Engineer: The target is guanine nucleotide exchange factor MSS4 from Digenea: MAAIKATQQNGSVHGITNGEGRNLFDVCCPRCSSIVLKKCSANFTIKQQSLPVYAKKSELTNPTNEFPTDLLDQFWSVNDMYTFENVGFTHDVNSLRYLTCADCELGPIGFQDTNEGPPKVYYVALSRTTHKPSDSTESQ

The starting antibody Fv, numbered sequentially along each chain, is: VH: QVQLQESGPGLVKPSQTLSLTCSFSGFSRPISRLPKGWIRQPSGKGLEWLAYIAYKDRTNYNPSLKSRLTISKDTSKNQVSLKITSVTAADTAVYFCARLKGYSVTYWGQGTLVTVSS VL: DIQMTQSTSSLSASVGDRVTITCRASQRIDGNLAWYQQKPGKAVKLLIYYADFLLSGVPSRFSGSGSGTDYTLTISSLQQEDFATYFCQQYEGIRTTFGQGTKLEIK

This is the structural model for those sequences.
């Protein structure tokens, strides 16, 4: 895996991806540490997307609310909802559904673009989650 | 394969404390970060959530019962426990332990009948 | 609390029939709903989550639909093994509730 850059960046983030671009660690809620994704279950992806700052699930789906946003570009992608351990889901707002922690409802930690696909893809922001070693060996 | 096994007393007298334990087996890792809880089904009635415990011991209790409920876990033994104090005949039910994924219940125990009777 | 109502407690049907089972929430739950199958002597099984996502390994004759407050489980061609009790569950917040169940019996 010597040179993996497509845009002068390597295609992996050192220390948190394996050689195939999958998450080396569990991806967890930054507030309550609930597991969002088990290790080796998602792919690292570069994609630009603005997400609102953290808010309650009900406020995120209210069309009269305005939020500051962060432009984010690093995500864990999955294409099967069952891959997530603890994800909640909003109604779409302007073709985006936001993902939240199902345990404590912190969000958005990610999104789905309802115009994208098929296949459907779900994204979890690296900067909106923590990455923790697994406590035991798990099968891939 | 994943299994959840409830253990309980079968028969409890009124005013006593009902104690239940659920053992989780077949997981390749401890259940410490996974949401888990208890559901009961009184005879001829629907299912009723009792309690939920998540990572870092965040708990939620059914508010109509919360003064009588205590949920706890022992992650080294892969166990979750429920206590219900001051039981009455209304607490007679089949008790299920549960493992959740996004609040849907992905694994249920087989259930254990607890009867509250003099 | 959000109450879940399954207005039909028992349904009779024959193998091959199309069966629908309904569930109504007392307020909007916006697709945060699951369907379960319960048979005597067996563990309860999850069939459908997020209203219409079929769990891997569940036969394709099962489907879910609905939005807002009204939700439906459909079995497109009933099989012998499908006779069971079916429950819905809402999880719009952390305080989840269940419908009372609909028993599907052989006609």
């Amino acid at each position: 895996m010597a040179a993996i850059k497509a845009t002068q960046q390597n295609g992996s983030v050192h220390g948190i991806t394996n050689g195939e671009g999958r998450n080396l660690f569990d991806v967890c809620c930054p507030r309550c540490s609930s597991i969002v994704l088990k290790k080796c279950s998602a792919n690292f992806t570069i994609k630009q997307q603005s997400l609102p700052v953290y808010a309650k699930k009900s406020e995120l789906t209210n069309p009269t609310n305005e939020f500051p946003t962060d432009l984010l570009d690093q995500f864990w992608s999955v294409n099967d909802m069952y891959t997530f351990e603890n994800v909640g889901f909003t109604h779409d707002v302007n073709s985006l559904r936001y993902l939240t922690c199902a345990d404590c409802e912190l969000g958005p930690i990610g999104f789905q673009d309802t115009n994208e696909g098929p296949p459907k893809v779900y994204y979890v922001a690296l900067s909106r989650t923590t990455h923790k070693p697994s406590d035991s060996t798990e099968s891939q | 394969q994943v299994q959840l096994q409830e253990s309980g007393p079968g028969l409890v007298k009124p005013s006593q404390t009902l104690s239940l334990t659920c053992s989780f087996s077949g997981f390749s890792r401890p259940i410490s970060r996974l949401p888990k809880g208890w559901i009961r089904q009184p005879s001829g009635k629907g299912l009723e959530w009792l309690a939920y415990i998540a990572y870092k011991d965040r708990t939620n209790y059914n508010p109509s019962l919360k003064s009588r409920l205590t949920i706890s876990k022992d992650t080294s033994k892969n166990q979750v426990s429920l206590k219900i104090t001051s039981v009455t005949a209304a607490d007679t039910a089949v008790y299920f332990c549960a493992r959740l994924k996004g609040y849907s219940v992905t694994y249920w125990g087989q259930g254990t009948l607890v009867t509250v009777s003099s | 609390d959000i109450q879940m109502t399954q207005s039909t407690s028992s349904l009779s049907a024959s193998v091959g029939d199309r069966v629908t089972i309904t569930c109504r929430a007392s307020q909007r739950i916006d697709g945060n709903l699951a369907w379960y199958q319960q048979k005597p002597g067996k563990a309860v099984k999850l069939l459908i989550y997020y209203a219409d996502f079929l769990l891997s390994g569940v036969p394709s004759r099962f489907s879910g639909s609905g939005s807002g407050t009204d939700y439906t489980l459909t079995i497109s061609s009933l099989q012998q093994e499908d006779f069971a009790t079916y429950f819905c569950q809402q999880y719009e917040g952390i305080r989840t509730t269940f419908g009372q169940g609909t028993k599907l019996e052989i006609k």

Analyst: Every structure and binding outcome here is a prediction, with no measurement behind it.

Engineer: Does VH K101Y help or hurt?

Analyst: It is predicted to hurt badly, so the start remains the incumbent. VH Lys101, in CDR-H3, lies against target Tyr82, Phe84 and Glu85, hydrogen-bonding to the Tyr82 backbone and forming a salt bridge with Glu85. The mutant cannot be placed reliably; perhaps a rigid ring cannot replace that flexible, charged chain.

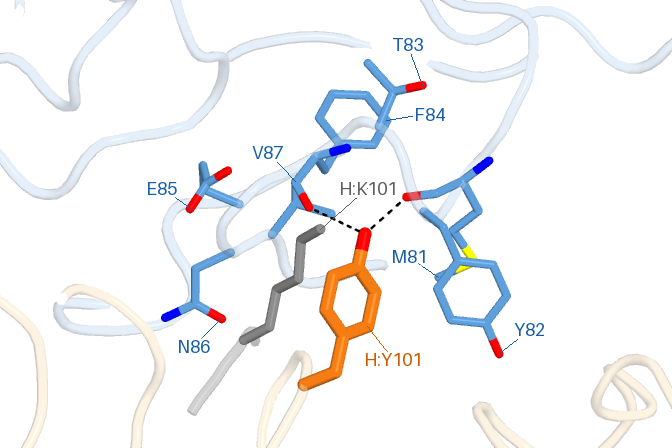
VH K101Y near target Tyr82, Phe84 and Glu85, with the old side chain gray, the new orange and the target blue. Dashes in these pictures mark polar contacts in a single prediction; the text goes by what most predictions agree on, which may be fewer bonds.

Engineer: Does VH Y55F/VL L55M strengthen binding?

Analyst: No, predicted binding stays about the same, and the incumbent stands. VH Phe55 still touches target Ser33, and VL Met55 still touches target Tyr82. Both conservative replacements seem to preserve local packing, though contacts shift elsewhere.

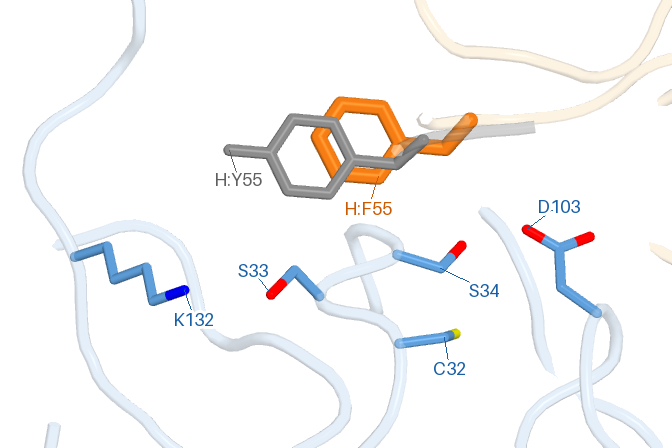
VH Y55F beside target Ser33.

Engineer: What's the binding outcome of VH R29L?

Analyst: A predicted improvement, making this the incumbent. In CDR-H1, VH Arg29 pairs with target Glu138, whereas leucine settles against target Ile35, Lys38 and Glu85. Packing against their hydrocarbon portions probably outweighs losing both that salt bridge and the one from VH Lys101.

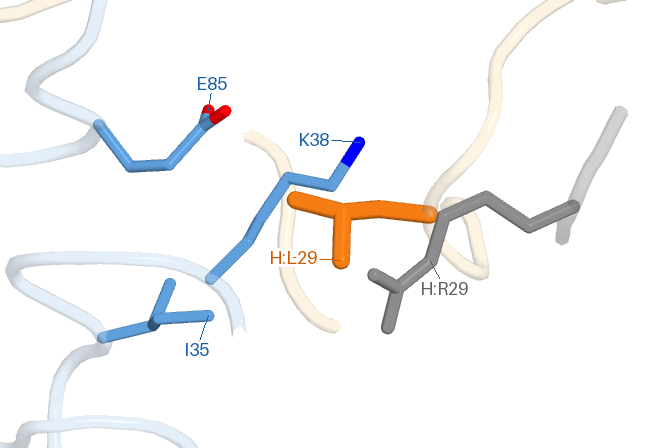
VH R29L among target Ile35, Lys38 and Glu85, with the old binder overlaid on the new pose.

Engineer: For VL G93D, which way does binding move?

Analyst: Neither way in the prediction, so it is dropped. This CDR-L3 glycine only grazes target Lys57 and Glu105, and aspartate merely brushes Lys57 without forming a salt bridge.

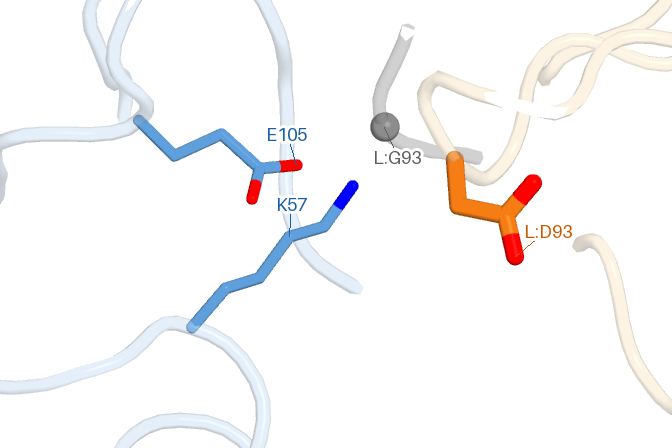
VL G93D near target Lys57 and Glu105.

Engineer: Does VH S28T/VL D52L help or hurt?

Analyst: Neither, as modelled, and the incumbent stays. VH Thr28 retains a hydroxyl and the hydrogen bond to target Lys38. VL Leu52 gives up only a marginal contact with target Lys120.

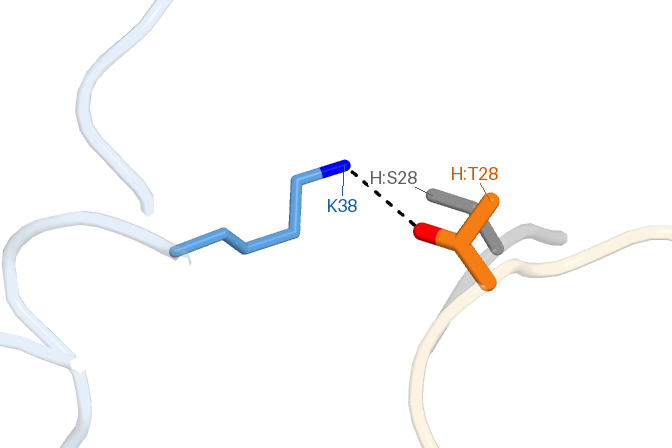
VH S28T beside target Lys38.

Engineer: Does VL F53D/G93S strengthen binding?

Analyst: Yes, predicted binding strengthens, and both mutations carry forward. VL Phe53, in CDR-L2, rests against target Met81, Lys120 and Tyr122; aspartate instead forms a salt bridge with Lys120 and a hydrogen bond with Tyr122. VL Ser93 has no stable contact, while VH Lys101 regains its salt bridge. The polar pairing is a plausible cause, but neither mutation is tested alone.

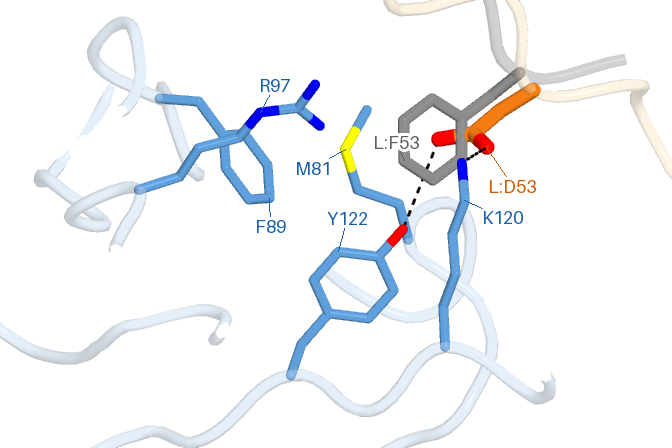
VL F53D near target Met81, Lys120 and Tyr122.

Engineer: What's the outcome of VL Y49R?

Analyst: A reduction in predicted binding, so tyrosine stays. This framework residue packs against target Met81 and Tyr82 and hydrogen-bonds to Asp80 and the Tyr82 backbone. Arginine scarcely engages that patch, and VL Asp53 loses its bonds to target Lys120 and Tyr122. The ring may therefore support neighbouring contacts too.

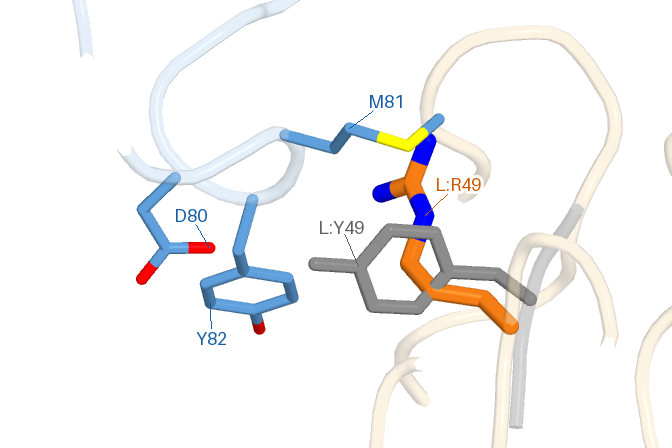
VL Y49R beside target Asp80, Met81 and Tyr82.

Engineer: In which direction does VH Y55R/VL R28N move binding?

Analyst: Downward, by prediction, so neither is kept. VH Arg55 still touches target Ser33 and adds a hydrogen bond to its backbone, but VH Arg33 loses its own. The shorter VL Asn28 abandons target His91. Either mutation could be responsible.

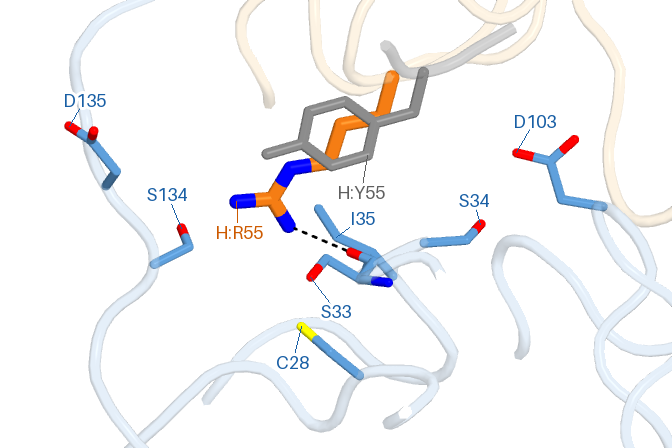
VH Y55R near target Ser33 and Ile35.

Engineer: Does VH G102A help or hurt?

Analyst: It hurts predicted binding, and glycine stays. The backbone-to-backbone hydrogen bond with target Glu85 survives, although VH Pro35 loses contact with target Asn86. Where backbones approach so closely, even a methyl group may be hard to accommodate.

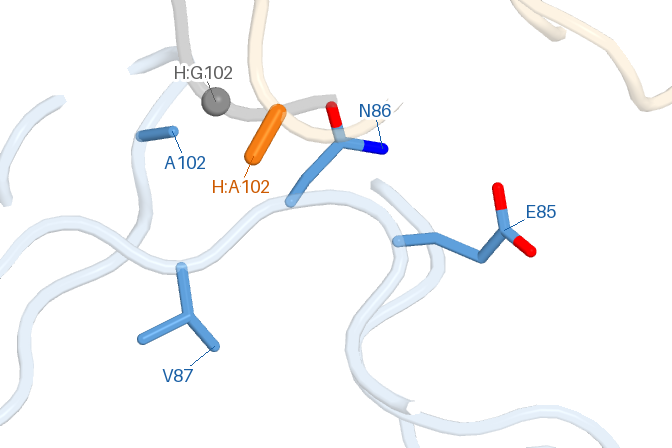
VH G102A beside target Glu85, Asn86 and Val87.

Engineer: Does VH Y107R strengthen binding?

Analyst: No, computed binding is about level, so the incumbent holds. This CDR-H3 tyrosine only skims target Tyr82, and arginine finds no lasting partner. VH Arg58 loses its salt bridge to target Asp103 at little apparent cost.

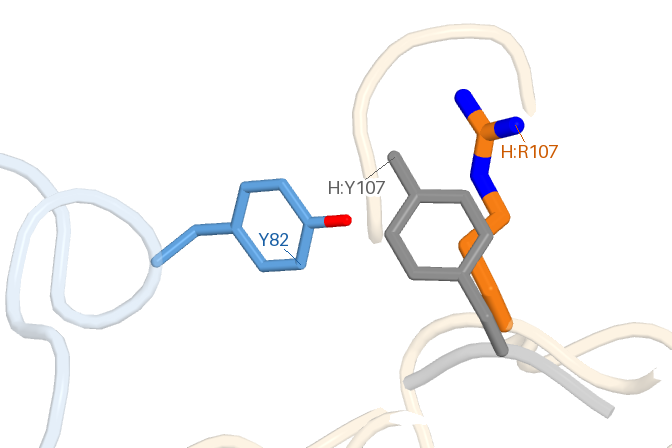
VH Y107R near target Tyr82.

Engineer: What comes of VH P35K?

Analyst: A predicted improvement, and a new incumbent. In CDR-H1, proline simply rests on target Asn86. Lysine hydrogen-bonds to target Asn86 and the Ala102 backbone and forms a salt bridge with Asp103. VH Tyr103 also gains contacts with target Gly88 and Glu105. A long, positive side chain seems to suit this acidic loop.

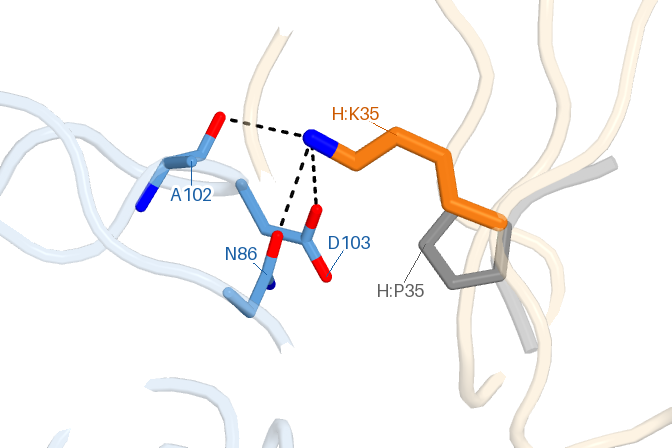
VH P35K among target Asn86, Ala102 and Asp103.

Engineer: For VL E92L, which way does binding go?

Analyst: Upward, as modelled, so it joins the incumbent. This CDR-L3 position loses its hydrogen bond to target His91 but keeps the packing there, along with its backbone bond to target Lys57. VL Asp30 and VL Asn32 gain bonds to the backbones of target Asp92 and Phe89, respectively. Leucine may let the adjacent loop sit better.

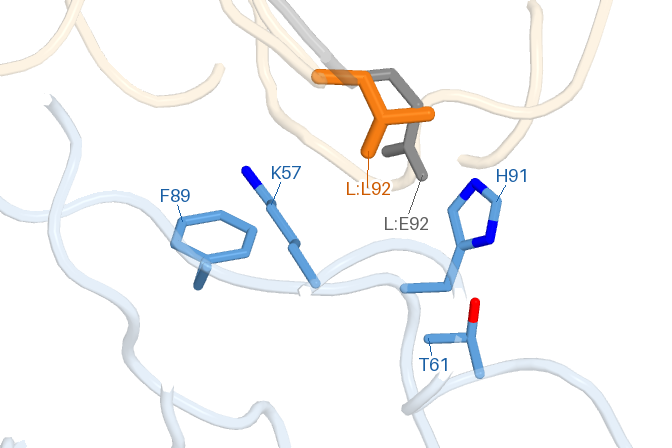
VL E92L near target Lys57 and His91.

Engineer: Does VH Y55R/Y103L help or hurt?

Analyst: It is expected to hurt, and both tyrosines stay. VH Leu103 loses the ring's packing on target Gly88 and Ala102 and its hydrogen bond to Glu105. VH Arg55 bonds to the target Ser33 backbone but brings positive charge near target Lys132. Lost packing and repulsion may both contribute.

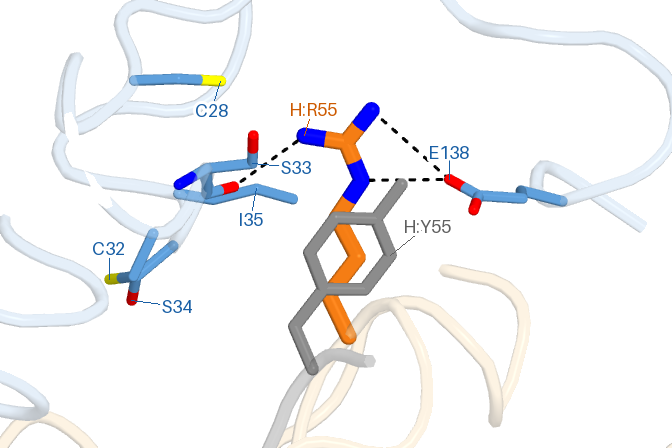
VH Y55R near target Ser33, Ile35 and Glu138.

Engineer: Does VL N32Y strengthen binding?

Analyst: No, predicted binding is much the same, so asparagine remains in CDR-L1. Tyrosine moves a hydrogen bond from the backbone of target Phe89 to that of Thr90 and packs against both. VL Tyr50 changes partners and VL Asp30 loses its bond to target Asp92, so gains and losses may cancel.

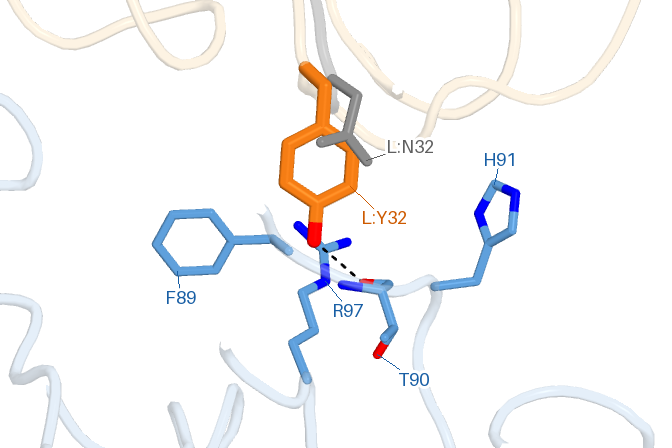
VL N32Y beside target Phe89 and Thr90.

Engineer: What's the binding outcome of VH S104L?

Analyst: A computed improvement, which carries forward. This CDR-H3 serine has no persistent contact, and leucine only brushes target Met81 and Tyr82, too little to explain the gain. The effect may be indirect: VH Tyr103 adds packing on target Glu105, and VL Tyr50 engages target Gln112.

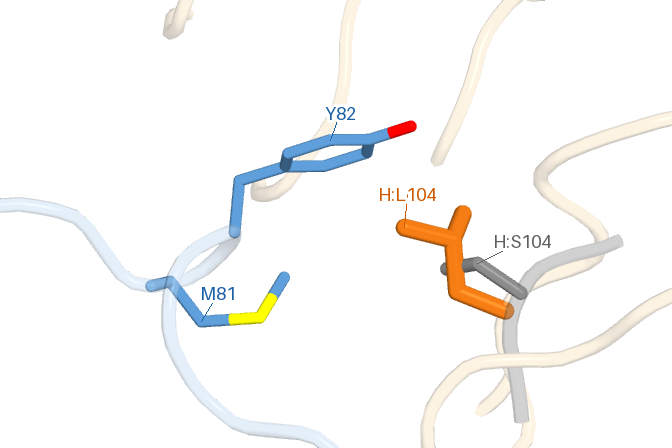
VH S104L near target Met81 and Tyr82.

Engineer: Which direction does binding take with VH R33K/VL L55T?

Analyst: No change is predicted, and the incumbent stays. VH Lys33 keeps contact with target Ile35 and trades a bond to the Ser33 backbone for a salt bridge with Glu138. VL Thr55 and VH Lys101 both lose packing on target Tyr82, which the new charge pair may offset.

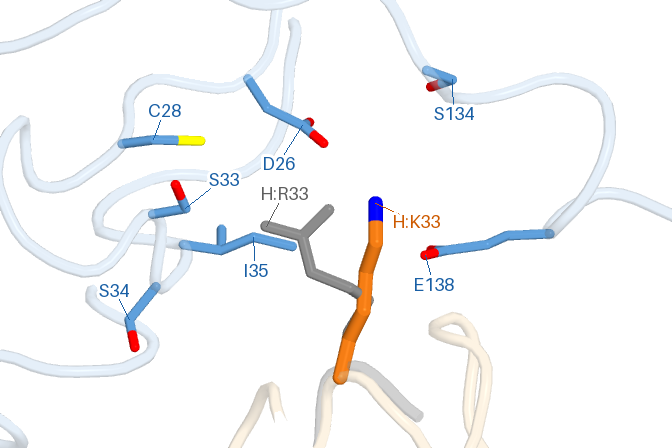
VH R33K near target Ser33, Ile35 and Glu138.

Engineer: Does VH K35P help or hurt?

Analyst: Neither, by prediction, so lysine is retained. Restoring proline removes the bonds to target Ala102 and Asp103, leaving a faint touch on Asn86, but VH Lys101 recovers its salt bridge with target Glu85. The earlier advantage of VH Lys35 apparently depends on the surrounding sequence.

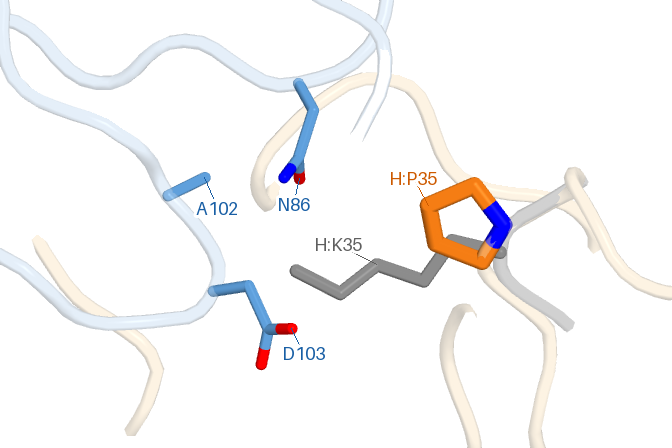
VH K35P among target Asn86, Ala102 and Asp103.

Engineer: Which design ranks best overall?

Analyst: The incumbent carrying VH R29L/P35K/S104L and VL F53D/E92L/G93S, with a confidently modelled interface and far better predicted binding than the start: VH: QVQLQESGPGLVKPSQTLSLTCSFSGFSLPISRLKKGWIRQPSGKGLEWLAYIAYKDRTNYNPSLKSRLTISKDTSKNQVSLKITSVTAADTAVYFCARLKGYLVTYWGQGTLVTVSS VL: DIQMTQSTSSLSASVGDRVTITCRASQRIDGNLAWYQQKPGKAVKLLIYYADDLLSGVPSRFSGSGSGTDYTLTISSLQQEDFATYFCQQYLSIRTTFGQGTKLEIK

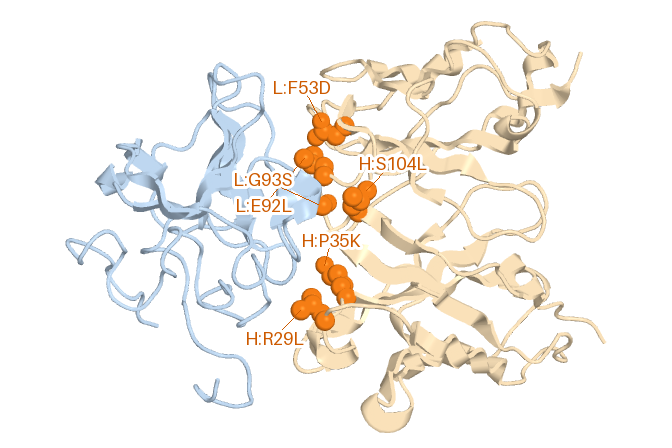
The final complex, with the target pale blue, the binder pale orange and side chains that differ from the start as orange spheres.

Engineer: What does this target want from a binder?

Analyst: At the centre, the predictions favor lysine at VH 101 against target Tyr82 and Glu85, glycine at VH 102 for backbone pairing, and tyrosine at VL 49 over target Asp80, Met81 and Tyr82. VH Tyr103 against target Ala102 and Glu105 also looks useful, though it is replaced only in a double mutant.

Around that core, they favor leucine at VH 29, VH 104 and VL 92. They also favor VL Asp53 facing target Lys120, in company with VL Ser93, while VH Lys35 near target Asp103 helps in one background and matters little in another.

They argue against tyrosine at VH 101, even a methyl at VH 102, and arginine at VL 49. Arginine at VH 55 is suspect, since both double mutants containing it rank lower. An extra salt bridge is no guarantee of better predicted binding, so judge each mutation by what its neighbours gain or lose as well.